# Mutations in an antibody Fv against a DUF1127 domain-containing protein

The target is a DUF1127 domain-containing protein from Aliiroseovarius sediminilitoris.

Target sequence: MTARSQGARSDRGFATITAYLMSKSLYELHLVTVRIGSKALAKAHIALKALQMTRMLSTLSKLSDHQLAQIGITRSDIPSYAEKLMKDD

Starting Fv, numbered sequentially along each chain: VH: QVQLRESGPGLVKPSQTLSLTCTVSGDSISSSLSAINWIRQRPGRGLEWIGYINVFGRSNYNPSLRSRIAISLETAKNQLSLRLSSVSAADTAIYYCARQDFELVDLEVNNYIGFWGQGTLVTVSS VL: DIQMTQSPSSLSASVGDRVTITCRASHNIDNNLNWYQQKPGKAPKLLIYAASNLQSGVPSRFSGSGSRTDFTLTISSLQPEDFAAYYCQQSYSVILTFGQGTRLEIK

Structure prediction before any mutation:
């Protein structure tokens, strides 16, 4: 597991607007489906970021003082370091 | 795309203070998790680590030079400086600034110096 | 201080030769060992980190091995552009140290 998170690839929803040849109601159902999907993806994205932060903090907390020194921080720096790692994602 | 460039006087008189600036482009020092190092190479000699500093204010110095070294960050200018006091001919060298990056994989820490400046020659001569 | 000793100090070899350079640490450094190449008049360039990981853009003829105190850099088939100095560097300690270097010359 790298210090840099590399897992977020396909969290972009596939929003495809398909031209309706025959029915407006299929188009309107597609729009509702896209909206619901987008809100669900936004909630999932927030929850995933919170889990990633929690796991990052847990991982950094398991490092020895020597290992923290090797990456140039002290134990008190862990929260700030984790925040910077998450922003670099 | 990260680039580092050393600048400063090429000639310094004995007993004076050598002052160098490292300018970083392509990344912000204030938001970086990297450390910037100073490394020198005396004529015909190998590489000698001088020290580093990071955005958290953490620094370490070569013990043989520690009493003469000051490294500081100027994050607003995306720069850092090296001051080496009481220089002599033995301090004549090419001085590099270089970015150290860190990796954490499966609770294993690795670090390495992946980006180097071109270096600047400083001659100490009376 | 962790002392790093490279061997040999200089080496002459022909294009196509297999070249081996060794690095010994005075203390156990796990796999925290990096290799750098420096061509004349140029800044050093990272080749290998963590003893055996090839840096992006480095030709696959370069490889590294070893752990704890004994490490090796190998060039499987020497090319003319490999004429350079090579340095090992430990990153186990917060006080970084380099080996004294190995000058590789073309015979």
């Amino acid at each position: 597991m790298t210090a840099r998170s590399q897992g977020a690839r396909s969290d972009r929803g596939f929003a495809t607007i398909t031209a309706y040849l025959m029915s407006k109601s299929l188009y309107e159902l597609h729009l509702v489906t896209v909206r619901i999907g987008s809100k669900a993806l936004a909630k999932a994205h927030i929850a995933l970021k919170a889990l990633q932060m929690t796991r990052m903090l847990s991982t950094l907390s398991k490092l020895s003082d020597h290992q923290l020194a090797q990456i140039g921080i002290t134990r008190s720096d862990i929260p700030s370091y984790a925040e910077k790692l998450m922003k670099d994602d | 795309q990260v680039q580092l460039r050393e600048s400063g006087p090429g000639l310094v008189k004995p007993s004076q203070t050598l002052s160098l600036t490292c300018t970083v482009s392509g990344d912000s020092i204030s938001s970086s998790l990297s450390a910037i190092n100073w490394i020198r190479q005396r004529p015909g000699r190998g590489l000698e680590w001088i020290g580093y500093i990071n955005v958290f204010g953490r620094s370490n110095y070569n013990p043989s030079l520690r009493s003469r070294i000051a490294i500081s960050l100027e994050t607003a200018k995306n720069q850092l400086s090296l001051r080496l006091s009481s220089v002599s001919a033995a301090d004549t060298a090419i001085y590099y600034c270089a970015r150290q990056d860190f990796e954490l994989v499966d609770l294993e820490v690795n670090n390495y110096i992946g980006f180097w400046g071109q270096g600047t020659l400083v001659t100490v001569s009376s | 201080d962790i002392q790093m000793t490279q061997s040999p100090s200089s080496l002459s070899a022909s294009v196509g030769d297999r070249v081996t350079i060794t690095c010994r640490a005075s203390h156990n450094i796990d796999n925290n060992l990096n290799w750098y190449q420096q061509k004349p008049g140029k800044a050093p360039k990272l080749l290998i980190y963590a003893a055996s990981n090839l840096q992006s853009g480095v030709p696959s003829r370069f490889s590294g091995s070893g752990s704890r105190t004994d490490f090796t850099l190998t060039i499987s088939s020497l090319q003319p552009e490999d004429f350079a100095a090579y340095y090992c560097q430990q990153s186990y300690s917060v006080i970084l140290t380099f080996g004294q270097g190995t000058r590789l010359e073309i015979k």

All structures and changes in binding described here are computed, not measured.

## The VH loops

In step 1, the VH S32→A/V105→S/D106→G form of the binder is predicted to grip the target about as tightly as the starting design. VH S32 has no steady contact, whereas A32, in a shifted pose, packs against target Y81, K84 and L85 and forms backbone hydrogen bonds to Y81 and D88. VH 105 and 106 contribute little before or after. Lost packing by VH L33, R58 and L104 may offset the gain, and the starting design remains the incumbent.

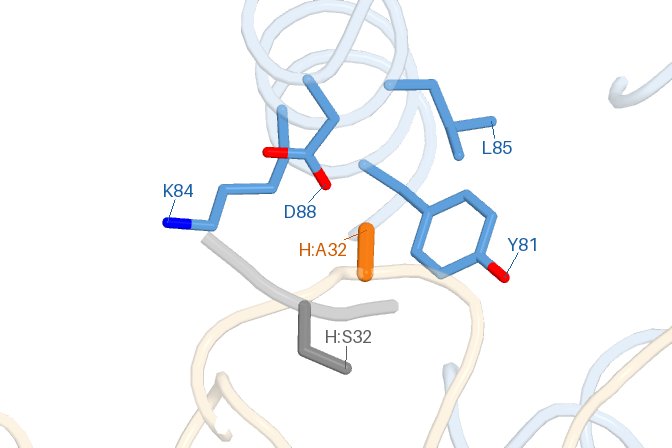
VH S32→A beside target Y81, K84, L85 and D88, with the old binder overlaid on the new pose, the old side chain gray, the new one orange and target residues blue. These views use one predicted model apiece and draw its polar contacts as dashes; only those that persist from model to model count as bonds in the text.

As for step 2, VH L104→Y/V109→I/Y112→D, the binder is predicted to bind worse. In the incumbent's CDR-H3, L104 rests on target L63, V109 lies against target L63, Q67, Q70 and I71, and Y112 has no steady partner. Larger side chains might crowd this patch, but the variant yields no reliable pose, so the cause stays open.

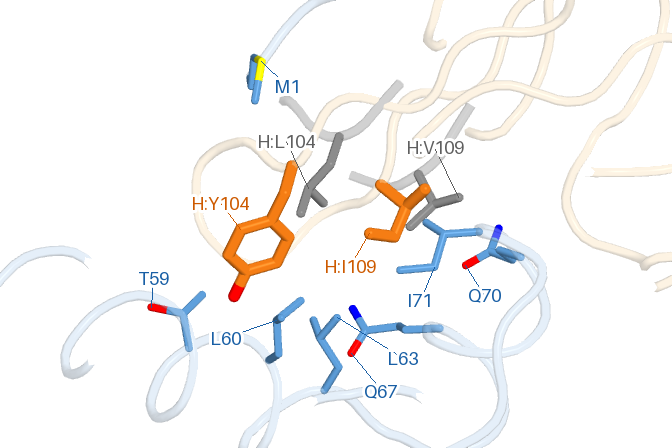
VH V109→I and L104→Y near target L63, Q67, Q70 and I71.

Once VH F56→Y/L104→R/D106→N is introduced in step 3, the binder is expected to bind more loosely. The mutations add a hydroxyl to the CDR-H2 ring that packs on target I73, S80, Y81 and K84, and put a charge where leucine meets target L63. Either could be costly to bury, although the new pose is too uncertain to tell. The incumbent stays.

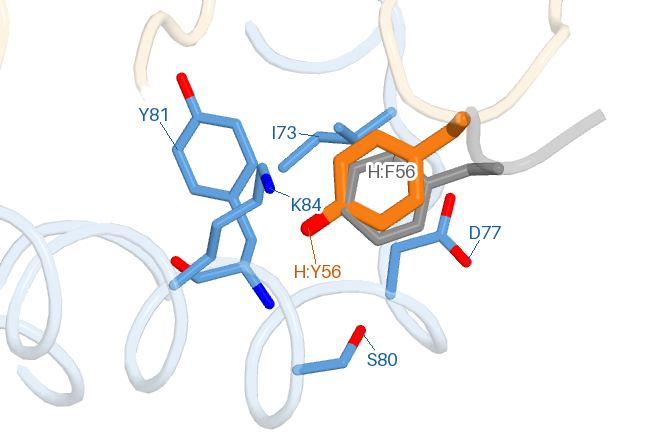
VH F56→Y near target I73, D77, S80, Y81 and K84.

## CDR-H3 and neighboring loops

Step 4 brings VH S31→E/F102→H and VL V94→G; the binder is now predicted to bind more readily, and the variant becomes the incumbent. VH F102 packs on target Q70 and I71. In a shifted pose, H102 keeps I71, packs on target S5 and Y81, and hydrogen-bonds to both, reaching S5 through backbone atoms. VH E31 trades faint contact with target K84 and D88 for a backbone hydrogen bond to R9, while VL G94 gives up most of the packing on target A69. Added polar contacts near the target's N terminus may explain the gain, but no single mutation can be credited.

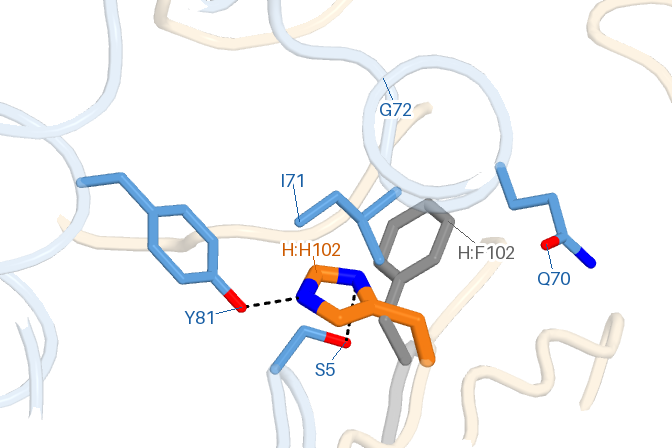
VH F102→H among target S5, Q70, I71, G72 and Y81.

In step 5, the VH L104→T/D106→E/L107→I/N111→H form is predicted to grip far less tightly. In the incumbent, VH L104 packs on target M1, A3 and L63, and D106 hydrogen-bonds to target M1. The smaller, polar T104 holds none of these, and E106 only grazes target T59. VH I107 keeps the backbone bond to target Q67 but leaves K62, and H111 replaces a hydrogen bond to target Q70 with packing. The salt bridge from VH E103 to target R4 also disappears, suggesting a broad loosening of CDR-H3.

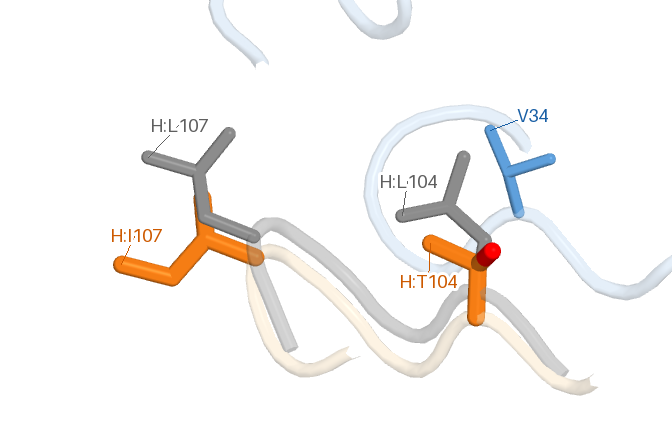
VH L104→T and L107→I with target V34, the old binder overlaid on the new pose.

As for step 6, VH S32→F/L104→G/D106→N/L107→D, predicted binding ends up far worse. The mutations remove both leucines that cover target K62 and L63, neutralize VH 106, and put a bulky ring where VH S32 only brushes target R9. Lost hydrophobic packing is a plausible cause, though no dependable pose supports it.

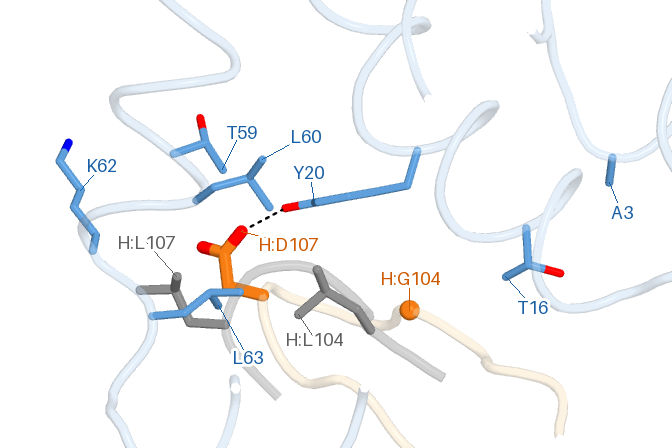
VH L104→G and L107→D near target A3, T59, L60, K62 and L63.

## Around VH 56 and VH 102

With VH E31→H/F56→L/H102→F in place in step 7, the binder is expected to bind more loosely than the step 4 incumbent. VH H31 loses the bond to target R9, and F102 returns to target Q70 and I71 without the histidine's bonds to S5 and Y81. VH L56 packs on target D77, S80 and Y81 but misses I73 and K84, perhaps because leucine covers less surface than a flat ring.

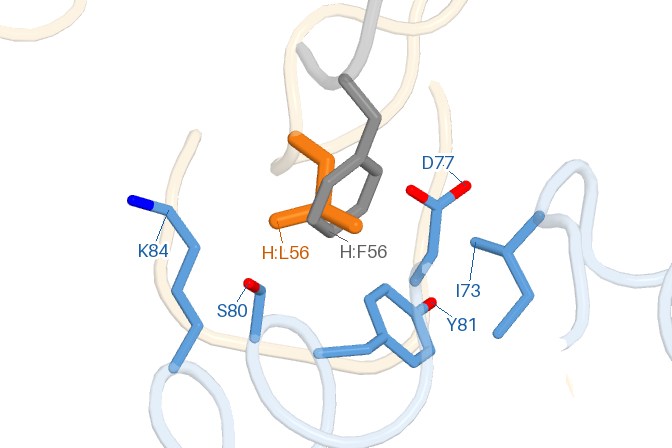
VH F56→L beside target I73, D77, S80, Y81 and K84.

Step 8 brings VH E31→T/S32→E/H102→T and VL N32→Y; the binder is now predicted to bind far less readily. Three of these positions supply hydrogen bonds in the incumbent: VH 31 to target R9, VH 102 to target S5 and Y81, and VL 32 to target Q70. The variant cannot be placed with confidence, so which bonds survive is unknown.

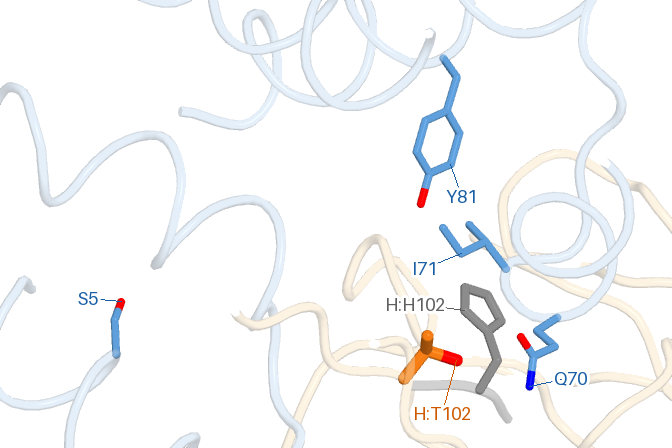
VH H102→T near target S5, Q70, I71 and Y81.

In step 9, the VH S30→D/S32→A/H102→F form is predicted to grip far less tightly. VH D30 keeps its backbone bond to target K84 and adds a salt bridge, and A32 packs on target K84 and L85. Against this, VH F102 gives up the bonds to target S5 and Y81, the pose shifts, and VH L33, R58 and E103 lose packing. The contacts do not explain so large a drop, but a new salt bridge evidently guarantees nothing.

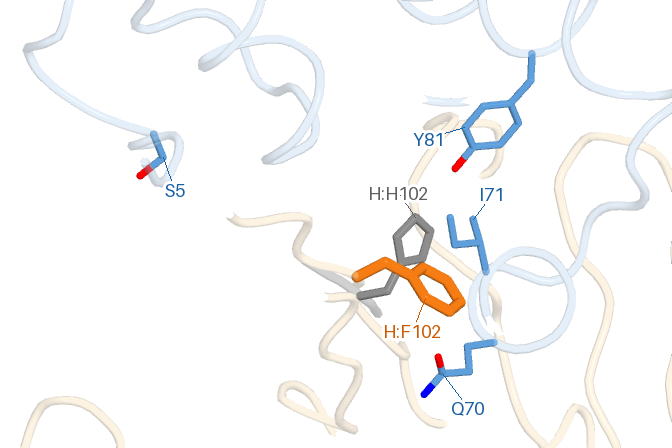
VH H102→F beside target S5, Q70, I71 and Y81.

As for step 10, VH F56→L/H102→F/I113→F with VL N31→S, the binder is modelled as binding worse. Neither VH 113 nor VL 31 holds the target before or after. VH L56 again misses target I73, and F102 packs only on target I71. The shifted pose also loses the bonds from VH S30 to target K84 and from VH N111 to target Q70.

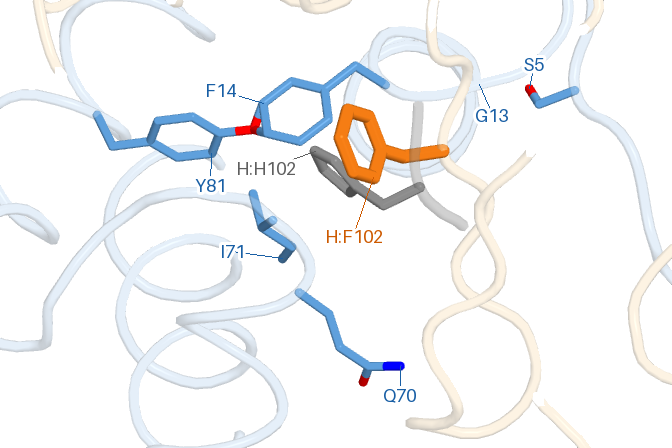
VH H102→F with target S5, G13, F14, Q70, I71 and Y81.

Once VH F56→L/H102→F/L104→I is introduced in step 11, the binder is expected to bind more loosely. VH I104 keeps target L63 and adds T59 but releases M1 and A3, while F102 releases target S5 and L56 lacks target I73. Because steps 7, 10 and 11 all pair VH F56→L with H102→F, they cannot separate the two.

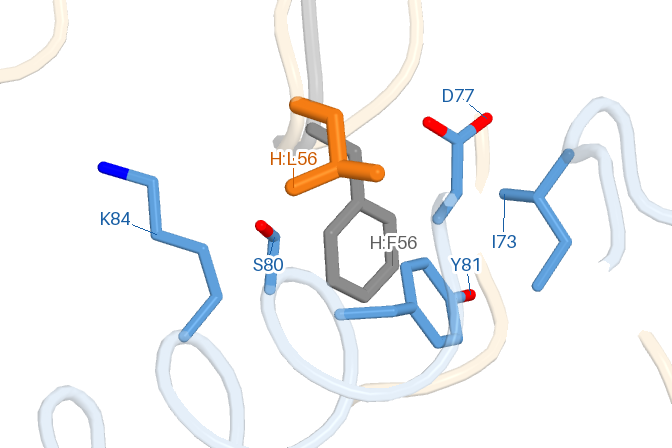
VH F56→L beside target I73, D77, S80, Y81 and K84, the old binder overlaid on the new pose.

Step 12 brings VH S34→D/H102→I and VL N32→L; the binder is now predicted to bind less readily. VH 34 only skims target S5 in either form. VH I102 retains just the packing on target I71, and VL L32 has no amide to hydrogen-bond with target Q70. These lost polar contacts may account for the decline, and the step 4 design remains the incumbent.

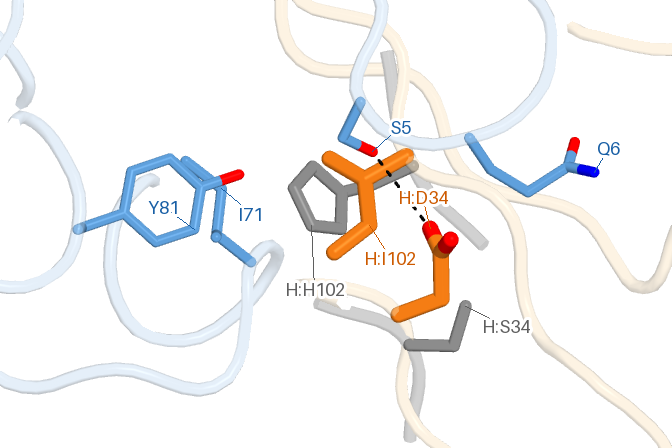
VH H102→I and S34→D near target S5, Q6, I71 and Y81.

## Across CDR-H1, CDR-H2 and CDR-H3

In step 13, the VH E31→H/S32→A/V55→G/H102→F form is predicted to grip more tightly and becomes the incumbent. It gives up the bonds to target S5 and R9. In a shifted pose, VH A32 packs on target Y81, K84 and L85, with backbone bonds to Y81 and D88, and F102 rests on target Q70 and I71. VH G55 loses most of valine's contact with target K84, yet VH N54 gains a bond to the target I71 backbone and VH F56 adds target D77.

Removing the valine side chain may let CDR-H2 settle closer, though no variant isolates that mutation. VH S32→A/H102→F also appears in step 9, with the opposite outcome, so its value seems to depend on the surrounding residues.

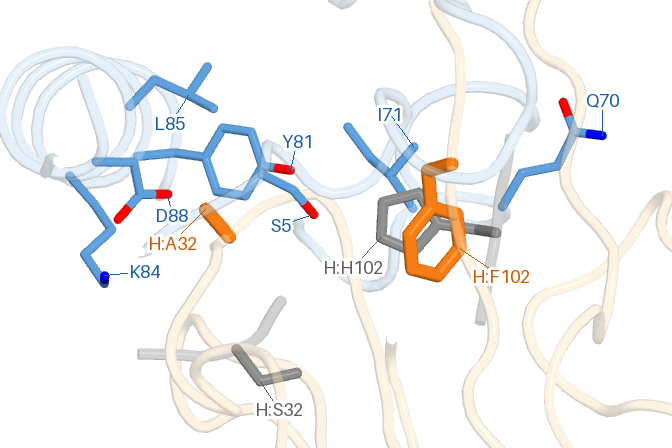
VH H102→F and S32→A with target S5, Q70, I71, Y81, K84, L85 and D88.

As for step 14, VH F56→L/S59→T with VL N31→S, the binder is predicted to bind worse. VH 59 and VL 31 have no steady contacts in either form, which points toward VH 56. Leucine there keeps target S80, Y81 and K84 but loses I73 and D77, and the bond from VH N54 to target I71 disappears. The ring probably spans this surface better, so the incumbent keeps it.

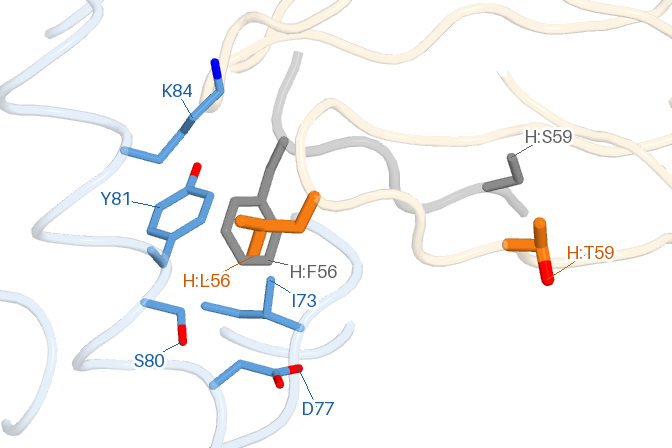
VH F56→L and S59→T near target I73, D77, S80, Y81 and K84.

Once VH L104→I/N111→S/Y112→R is introduced in step 15, the binder is expected to bind more tightly, and the variant becomes the incumbent. VH L104 only brushes target A15, L60, L63 and I71, whereas I104 packs on L63 in a shifted pose. VH S111 gives up a faint contact with target Q70, and VH 112 has no steady partner before or after. Firmer hydrophobic packing may help, but the same isoleucine appears in the weaker step 11 variant, and the contacts explain the gain only in part.

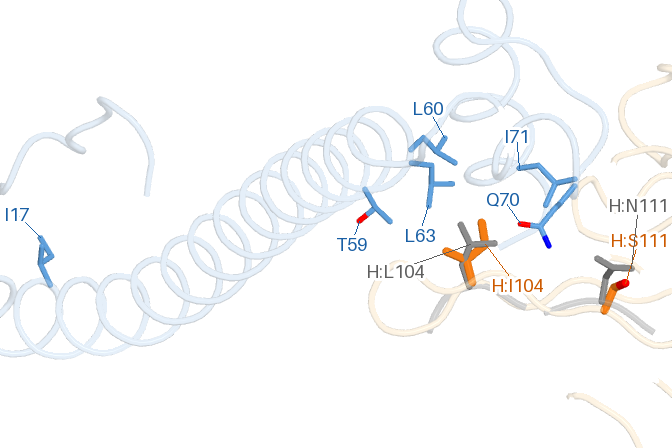
VH L104→I and N111→S near target T59, L60, L63, Q70 and I71.

## The interface as a whole

The step 15 design is the best overall and is predicted to bind far better than the start, with moderate confidence in its interface. It carries VH S31→H/S32→A/V55→G/L104→I/N111→S/Y112→R and VL V94→G.

Final Fv: VH: QVQLRESGPGLVKPSQTLSLTCTVSGDSISHALSAINWIRQRPGRGLEWIGYINGFGRSNYNPSLRSRIAISLETAKNQLSLRLSSVSAADTAIYYCARQDFEIVDLEVNSRIGFWGQGTLVTVSS VL: DIQMTQSPSSLSASVGDRVTITCRASHNIDNNLNWYQQKPGKAPKLLIYAASNLQSGVPSRFSGSGSRTDFTLTISSLQPEDFAAYYCQQSYSGILTFGQGTRLEIK

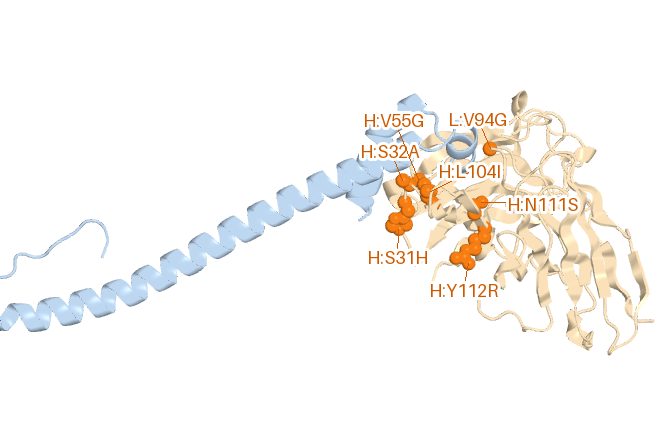
The final complex, with the target pale blue, the binder pale orange and side chains that differ from the start as orange spheres.

Along the target's C-terminal helix, the predictions favor a small side chain at VH 32, where alanine fits against target Y81, K84 and L85, and phenylalanine at VH 56, spanning target I73 to K84. Around them, VH N54 bonds to the backbone of target I71 and G72, and VH R58 pairs its positive charge with target D77.

Across target K62 to I71, they favor aliphatic residues at VH 104, 107 and 109 and a ring at VH 102, either phenylalanine or histidine depending on context. Target Q70 takes hydrogen bonds from the VL N32 side chain and the VL S91 backbone, while VL Y92 covers target H66. Steady contacts with the target's N terminus appear dispensable.

The predictions disfavor variants with leucine or tyrosine at VH 56, polar residues or glycine at VH 104, bulky or charged residues at VH 32, β-branched residues at VH 102, or a replacement for VL N32. Each is tested only alongside other mutations, so these cautions are inferences from combinations.